# Substitutions in a nanobody against an anti-sigma factor antagonist

The target is an anti-sigma factor antagonist, or one domain of it: MDEWRLNKETVRMELNVERDGGTVVVGAGERIDGTNAREFQSALEDAIEETDRAVILDLADLTYISSAGLRAILMTARSLRRQDAALAVCSLTDSVREVFEISGFNQIIPVHSSRDDAVNALNG

The starting nanobody, numbered sequentially and not by an antibody scheme: EVQLVESGGGLVQPGGSLRLSCTTSTSLDDFDILGWYRQAPGKQRELVASILFQGTTKYADSMKGRFTISRDNARNTVFLEMNNLTTEDTAVYYCNARDWGDVIEPLNYWGQGTQVTVSS

The two are predicted to dock like this:
Amino acid sequence: MDEWRLNKETVRMELNVERDGGTVVVGAGERIDGTNAREFQSALEDAIEETDRAVILDLADLTYISSAGLRAILMTARSLRRQDAALAVCSLTDSVREVFEISGFNQIIPVHSSRDDAVNALNG
Amino acid sequence: EVQLVESGGGLVQPGGSLRLSCTTSTSLDDFDILGWYRQAPGKQRELVASILFQGTTKYADSMKGRFTISRDNARNTVFLEMNNLTTEDTAVYYCNARDWGDVIEPLNYWGQGTQVTVSS
Repeated sequence: MDEWRLNKETVRMELNVERDGGTVVVGAGERIDGTNAREFQSALEDAIEETDRAVILDLADLTYISSAGLRAILMTARSLRRQDAALAVCSLTDSVREVFEISGFNQIIPVHSSRDDAVNALNG
Repeated sequence: EVQLVESGGGLVQPGGSLRLSCTTSTSLDDFDILGWYRQAPGKQRELVASILFQGTTKYADSMKGRFTISRDNARNTVFLEMNNLTTEDTAVYYCNARDWGDVIEPLNYWGQGTQVTVSS
């Protein structure tokens, strides 16, 4: 029995991806913490194409995010700047909104109340 | 070690203009927010203008339309163009840079400040 070998096989996180032209909307699951934040970042980056100019992270289903999850979002947003693209977040639950506000993360990542608002802001 | 150096302050008459510069010792791309704050005697330091790494700018309401923040990545320099100055703009102006590398508590860097005095 080889438990450390099983830990080498990373379970890929599946994200809900919707694309319209240069805009991609990515949905995340219920929880992002230290155990899955790296997988989340990899899955998010894999969902983004070179021609995407607006990435909207729809967090309507997210009820918990750790500092590792916030860092994954920040690193993705920083990487997008290099391809002249931007990241925004929408539909925060009350608990996640509080985390964004306490950390000051809403100062550096645009937050919108709905997907439509985020799309209009990034494309408008 | 991160260093921010402001320049361009001085004495100007009401209605005049000044351009402040802030040169950073590292690339501007190392920071998530770059900005200008000011502090008049006896008052708290207040935001004047900021620019996010994604390009979005923010201005305090009283500066909107009169002040413009910009950046030149090639020169590691952030600018504040100030127009239609009034005596209420008299303050020490500080350059600020913030880095959310530690998302719990961002690293916060300040320059030494440059004095702007608006007097007839």

All structures and binding outcomes here are computed, and none has been tested by experiment.

Mutant 1. Q54R/W100Y changes the binder's CDR2 and CDR3. Q54 rests on target A86 and hydrogen-bonds to the L87 backbone, while W100 lies against target G104, Q107 and I108 and bonds to the S103 backbone. The pair is predicted to destabilize the complex, and no reliable binding mode emerges. Tyrosine may cover less surface than tryptophan, but either substitution could be responsible.

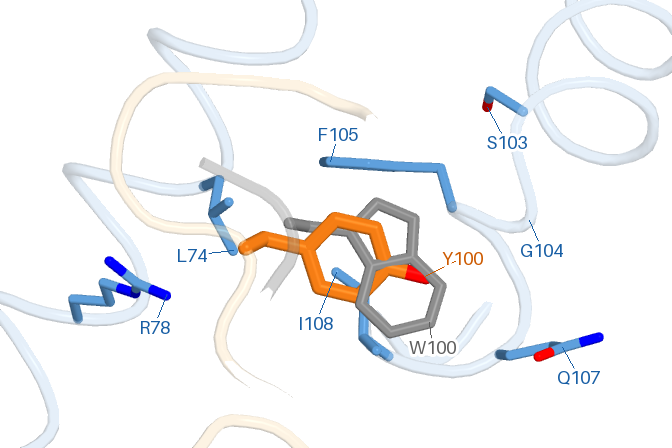
W100Y near target S103, G104 and I108, with the old side chain gray, the new one orange and target residues blue. Here and below, any dashes link polar atoms that lie close in one sampled model; only those that persist from model to model count as bonds in the text.

Mutant 2. I33D/L52F replaces two aliphatic residues, in CDR1 and CDR2, that both lean on target Q107 and I108. Predicted binding is reduced, and the model cannot dock the nanobody with confidence. Burying a charge against isoleucine is probably costly, though the bulkier ring at 52 may also interfere.

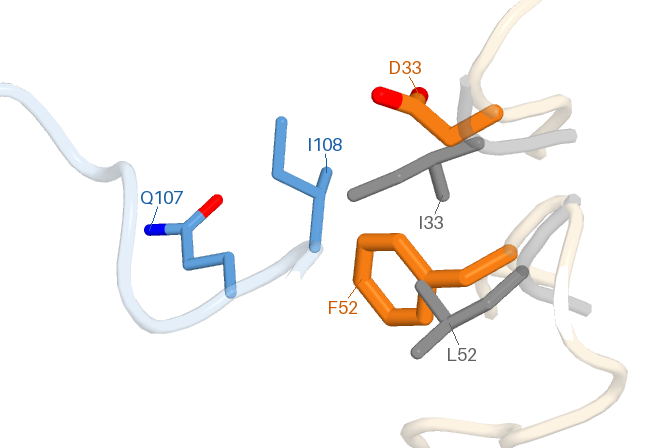
L52F and I33D beside target Q107 and I108.

Mutant 3. In F53H/L107V, the CDR2 phenylalanine starts out against target L74, A77, R78 and I108, with its backbone bonded to R81. Binder L107, in CDR3, has no lasting contact. Predicted binding is essentially unchanged, so the starting design stays. H53 touches only target R81, and binder Q54 and G101 lose their hydrogen bonds. Binder D32, however, gains a salt bridge to target R81 and contact with I108, which may offset the losses.

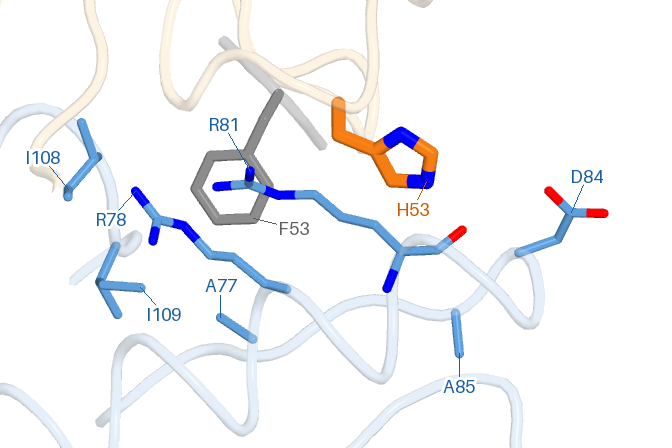
F53H among target A77, R78, R81 and I108.

Mutant 4. L52F/F53Y/D99N alters the two CDR2 residues that touch target I108 and neutralizes CDR3's D99, which forms a salt bridge with target R78. It ranks worse, and its placement is uncertain. Both the larger side chains and the missing charge are plausible causes.

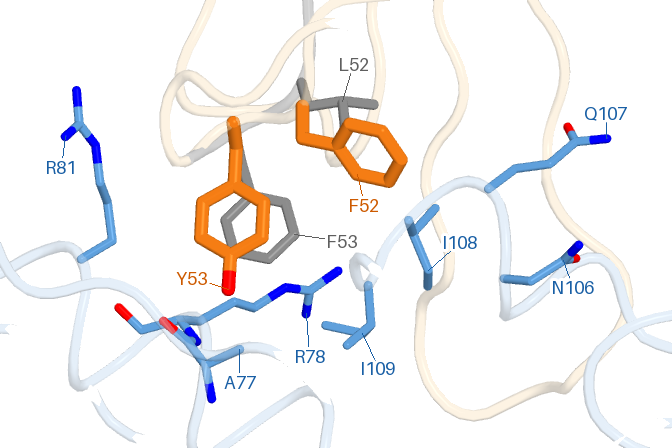
F53Y and L52F near target R78, R81, Q107 and I108.

Mutant 5. R98L removes a CDR3 arginine that hydrogen-bonds to target Q107. By the model, this mutant is less likely to bind, and it has no dependable pose. As the only substitution, it shows that leucine is a poor replacement in the starting design, perhaps because its side chain cannot make that bond.

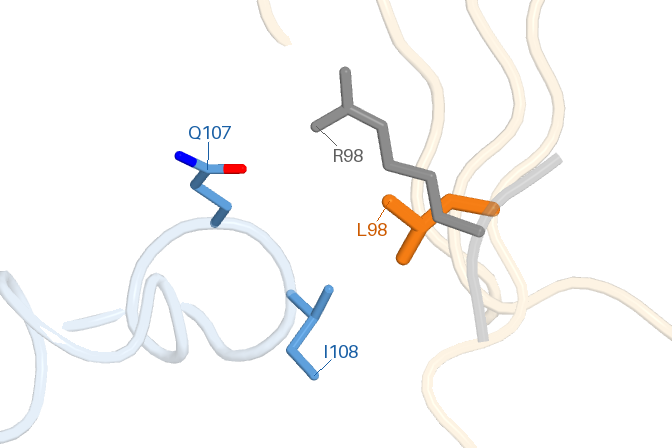
R98L beside target Q107 and I108.

Mutant 6. Q54R/W100Y/G101L repeats the first pair and adds a side chain at CDR3's G101, whose backbone bonds to target R71. Predicted binding is reduced, again without a credible docked structure. The pair already behaved this way, so we learn only that leucine does not rescue it.

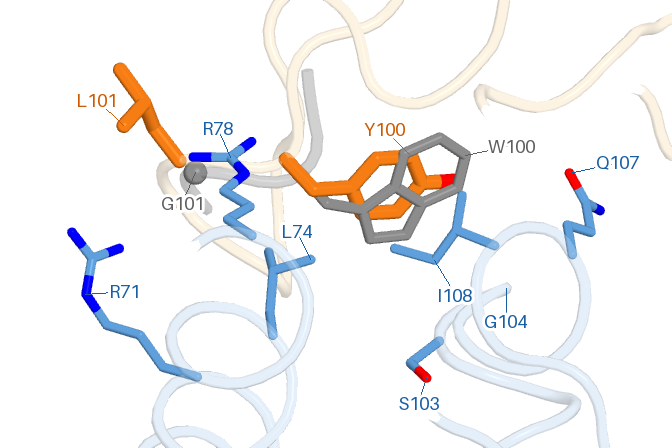
W100Y and G101L near target R71, L74, S103 and I108.

Mutant 7. D32F/F53W/W100F removes CDR1's salt bridge to target R78 and resizes both aromatics that meet target I108. Together these are predicted to destabilize the complex, leaving its geometry unresolved. Losing an acid beside arginine is one reasonable suspect, but the ring changes cannot be separated from it.

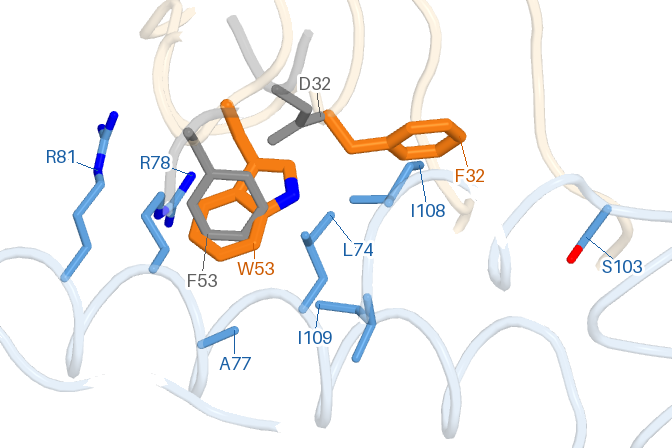
F53W and D32F near target L74, R78, R81 and I108.

Mutant 8. Q54I/V103F replaces the glutamine bonded to the target's L87 backbone and the CDR3 valine nestled against target L70, R71 and F105. The mutant ranks worse and cannot be placed reliably. Isoleucine lacks a polar group, and phenylalanine may be too large for the valine's site.

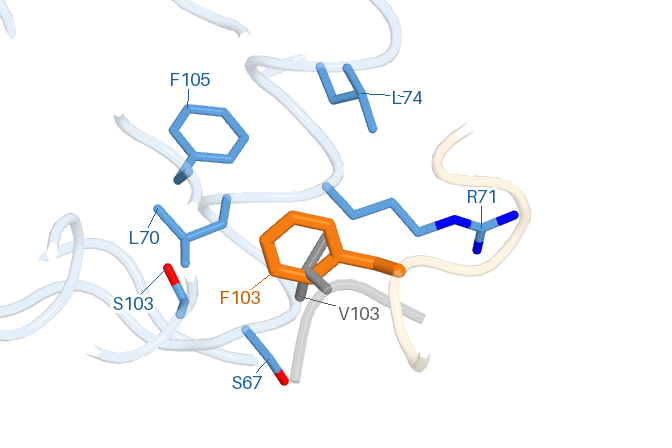
V103F among target L70, R71, L74 and F105.

Mutant 9. F53Y/Q54V adds a hydroxyl to the ring lying on target L74 and A77, and shortens its neighbor, which reaches target A86 and L87. The model finds binding less likely and offers no trustworthy pose. Every replacement of Q54 so far has ranked worse, though never as a lone substitution.

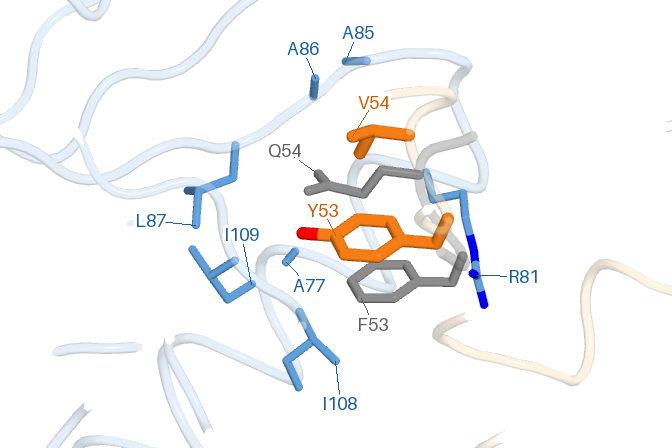
F53Y and Q54V near target A77, R81, A86 and L87.

Mutant 10. G101E puts an acid at the glycine whose backbone bonds to target R71. Predicted binding stays about the same, and the substitution is not kept. E101 preserves the backbone bond but forms no salt bridge. Glycine is apparently not essential here, yet a nearby arginine does not guarantee a useful ion pair.

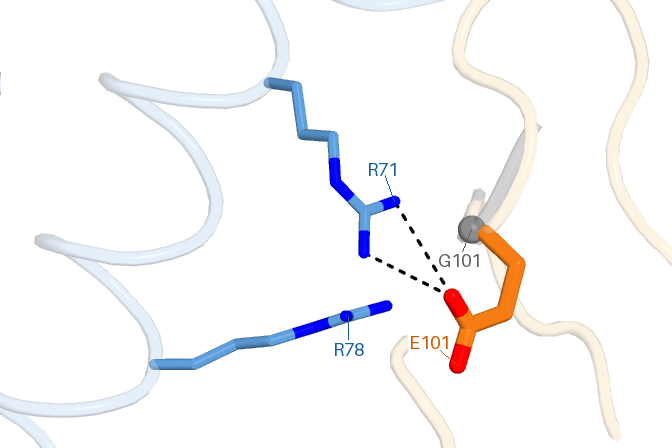
G101E near target R71 and R78.

Mutant 11. I33L/F53H/I104V revisits the ring that lies on target L74, A77, R78 and I108. It also changes I33, which touches target Q107 and I108, and CDR3's I104, which touches target S67. Predicted binding is improved, making this the best design so far. L33 keeps its partners, while V104 only grazes target S67. The rearrangement of mutant 3 recurs, with H53 and D32 engaging target R81 and the Q54 and G101 bonds lost. Binder W100 also reaches target F105. Since F53H brought no net gain in mutant 3, the aliphatic substitutions may contribute.

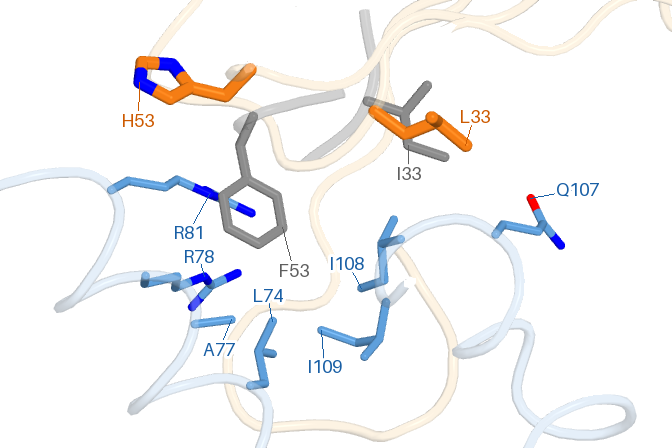
F53H and I33L near target L74, R78, R81, Q107 and I108.

Mutant 12. D29L, made on mutant 11, replaces a CDR1 aspartate with no persistent target contact. It is predicted to stabilize the complex greatly and is carried forward. L29 lies against target R81 and bonds to it through its own backbone. The binder's F31 backbone also bonds to that arginine, and H53 bonds to the target's A85 backbone. Arginine has a hydrocarbon stretch as well as a charged tip, and leucine probably settles against it, positioning CDR1 for these bonds.

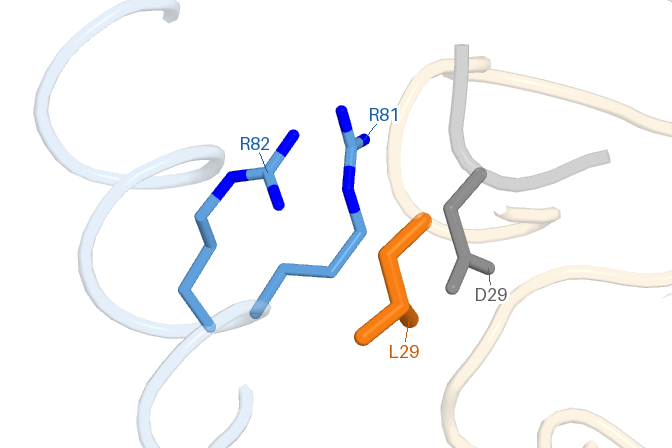
D29L beside target R81 and R82.

Mutant 13. F31I/Q54R/W100Y tests the first pair on mutant 12, along with a change to F31, whose backbone bonds to target R81. Here Q54 touches target A86, and W100 spans target L74, G104, F105, Q107 and I108 while bonding to S103. The mutant ranks worse. I31 scarcely reaches target R81, and L29 no longer rests on it. Y100 loses target F105 and Q107 and shifts its bond to the G104 backbone, while R54 adds one to the backbone of target R53. Looser packing in CDR1, CDR3 or both may outweigh that addition.

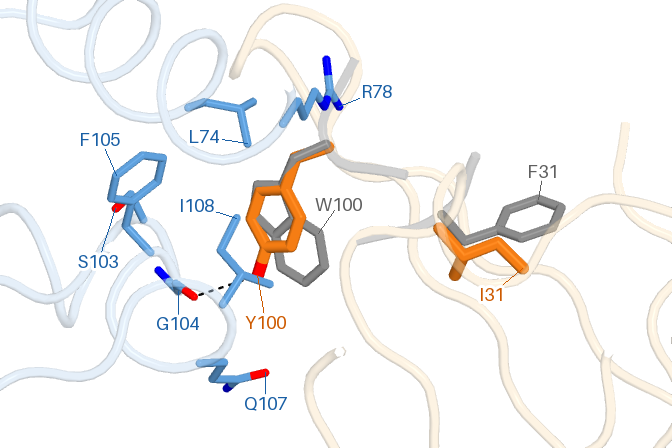
W100Y and F31I, with target L74, S103, G104, F105 and I108.

Mutant 14. L52I/E105H reshapes the CDR2 leucine, now against target I108 and P110, and replaces a CDR3 glutamate that has no stable contact. By the model it is more likely to bind, and it becomes the best design so far. I52 keeps the same partners, and H105 also stays unengaged. Binder Q54 regains its bond to target L87, and both Q54 and T56 now meet target P110. Isoleucine may seat CDR2 better, although an indirect effect of E105H is possible.

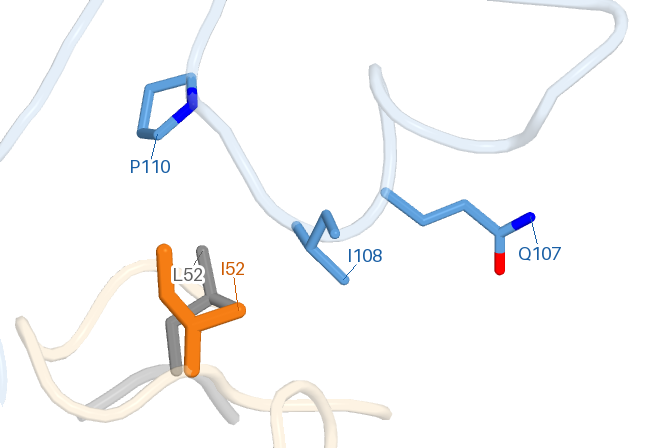
L52I beside target Q107, I108 and P110.

Mutant 15. L29I/V103Y alters the leucine on target R81 and the valine against target L70, R71 and F105. Predicted binding is sharply reduced relative to mutant 14. I29 retains the backbone bond but no longer packs there, and Y103 loses target R71. Binder W100 leaves target L74, and G101 loses its bond to R71, which had returned in the best design so far. As with V103F, a large ring may displace CDR3, but the poorer fit at 29 could matter as much.

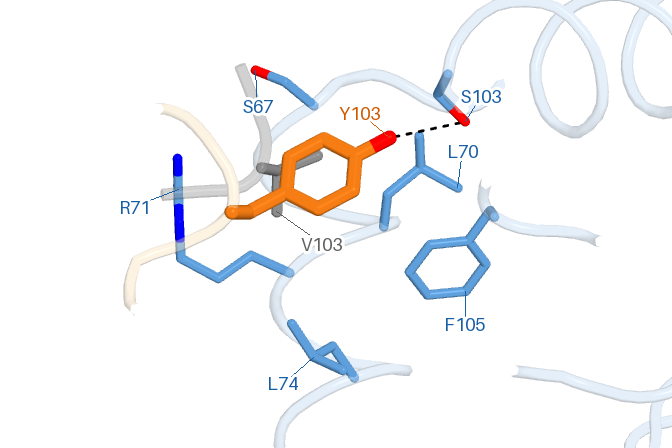
V103Y among target L70, R71, L74 and F105.

Mutant 16. L33Q/H53F/G101R changes the leucine on target I108, the histidine that touches target R81 and bonds to A85, and the glycine bonded to target R71. It ranks far worse. Q33 keeps target I108 and adds a bond to Q107, but F53 loses the A85 bond and R101 only brushes target R71, L74, M75 and R78. Binder W100 loses target L74 and S103, and T56 loses P110. Repulsion among the arginines could be disturbing CDR3, though no substitution is isolated.

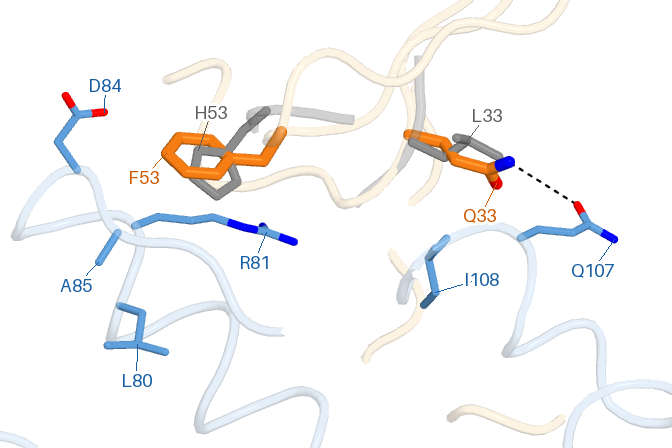
H53F and L33Q near target R81, A85, Q107 and I108.

The best design overall is mutant 14, carrying D29L/I33L/L52I/F53H/I104V/E105H. It ranks far better than the start, with a confidently predicted interface.

Its sequence is: EVQLVESGGGLVQPGGSLRLSCTTSTSLLDFDLLGWYRQAPGKQRELVASIIHQGTTKYADSMKGRFTISRDNARNTVFLEMNNLTTEDTAVYYCNARDWGDVVHPLNYWGQGTQVTVSS

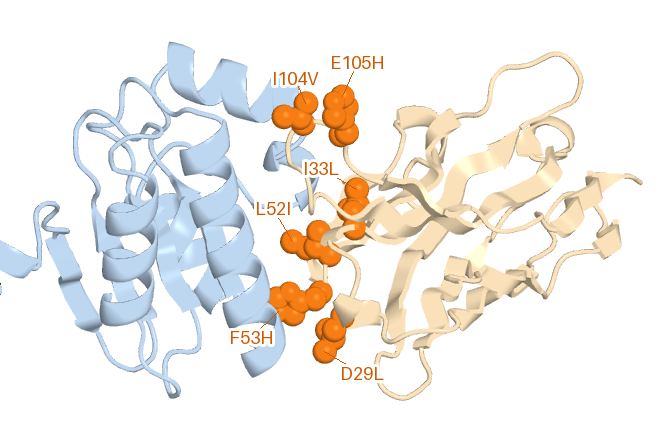
The final complex, with the target pale blue, the binder pale orange and side chains that differ from the start as orange spheres.

The predictions favor a binder that meets the target's helical arginines with both charge and shape. Acids at binder positions 30, 32 and 99 pair with target R78, R81 and R82. Leucine at 29, the clearest single gain, rests on target R81, supported by backbone bonds from 29 and 31.

Around target I108 and P110, the model favors aliphatic residues at binder 33 and 52, with histidine at 53 and glutamine at 54 bonding to the target's A85 and L87 backbones. In CDR3, it favors tryptophan at 100 across target L74, F105 and I108, and a compact valine at 103 against target L70 and F105. Position 101 bonds to target R71 through its backbone and, in the starting design, accepts glutamate.

R98L is best avoided, having ranked worse on its own. The other warnings rest on combined substitutions: polar residues at 33, aromatics at 52 or 103, smaller rings at 100, arginine at 101, and loss of Q54 or the acids at 32 and 99.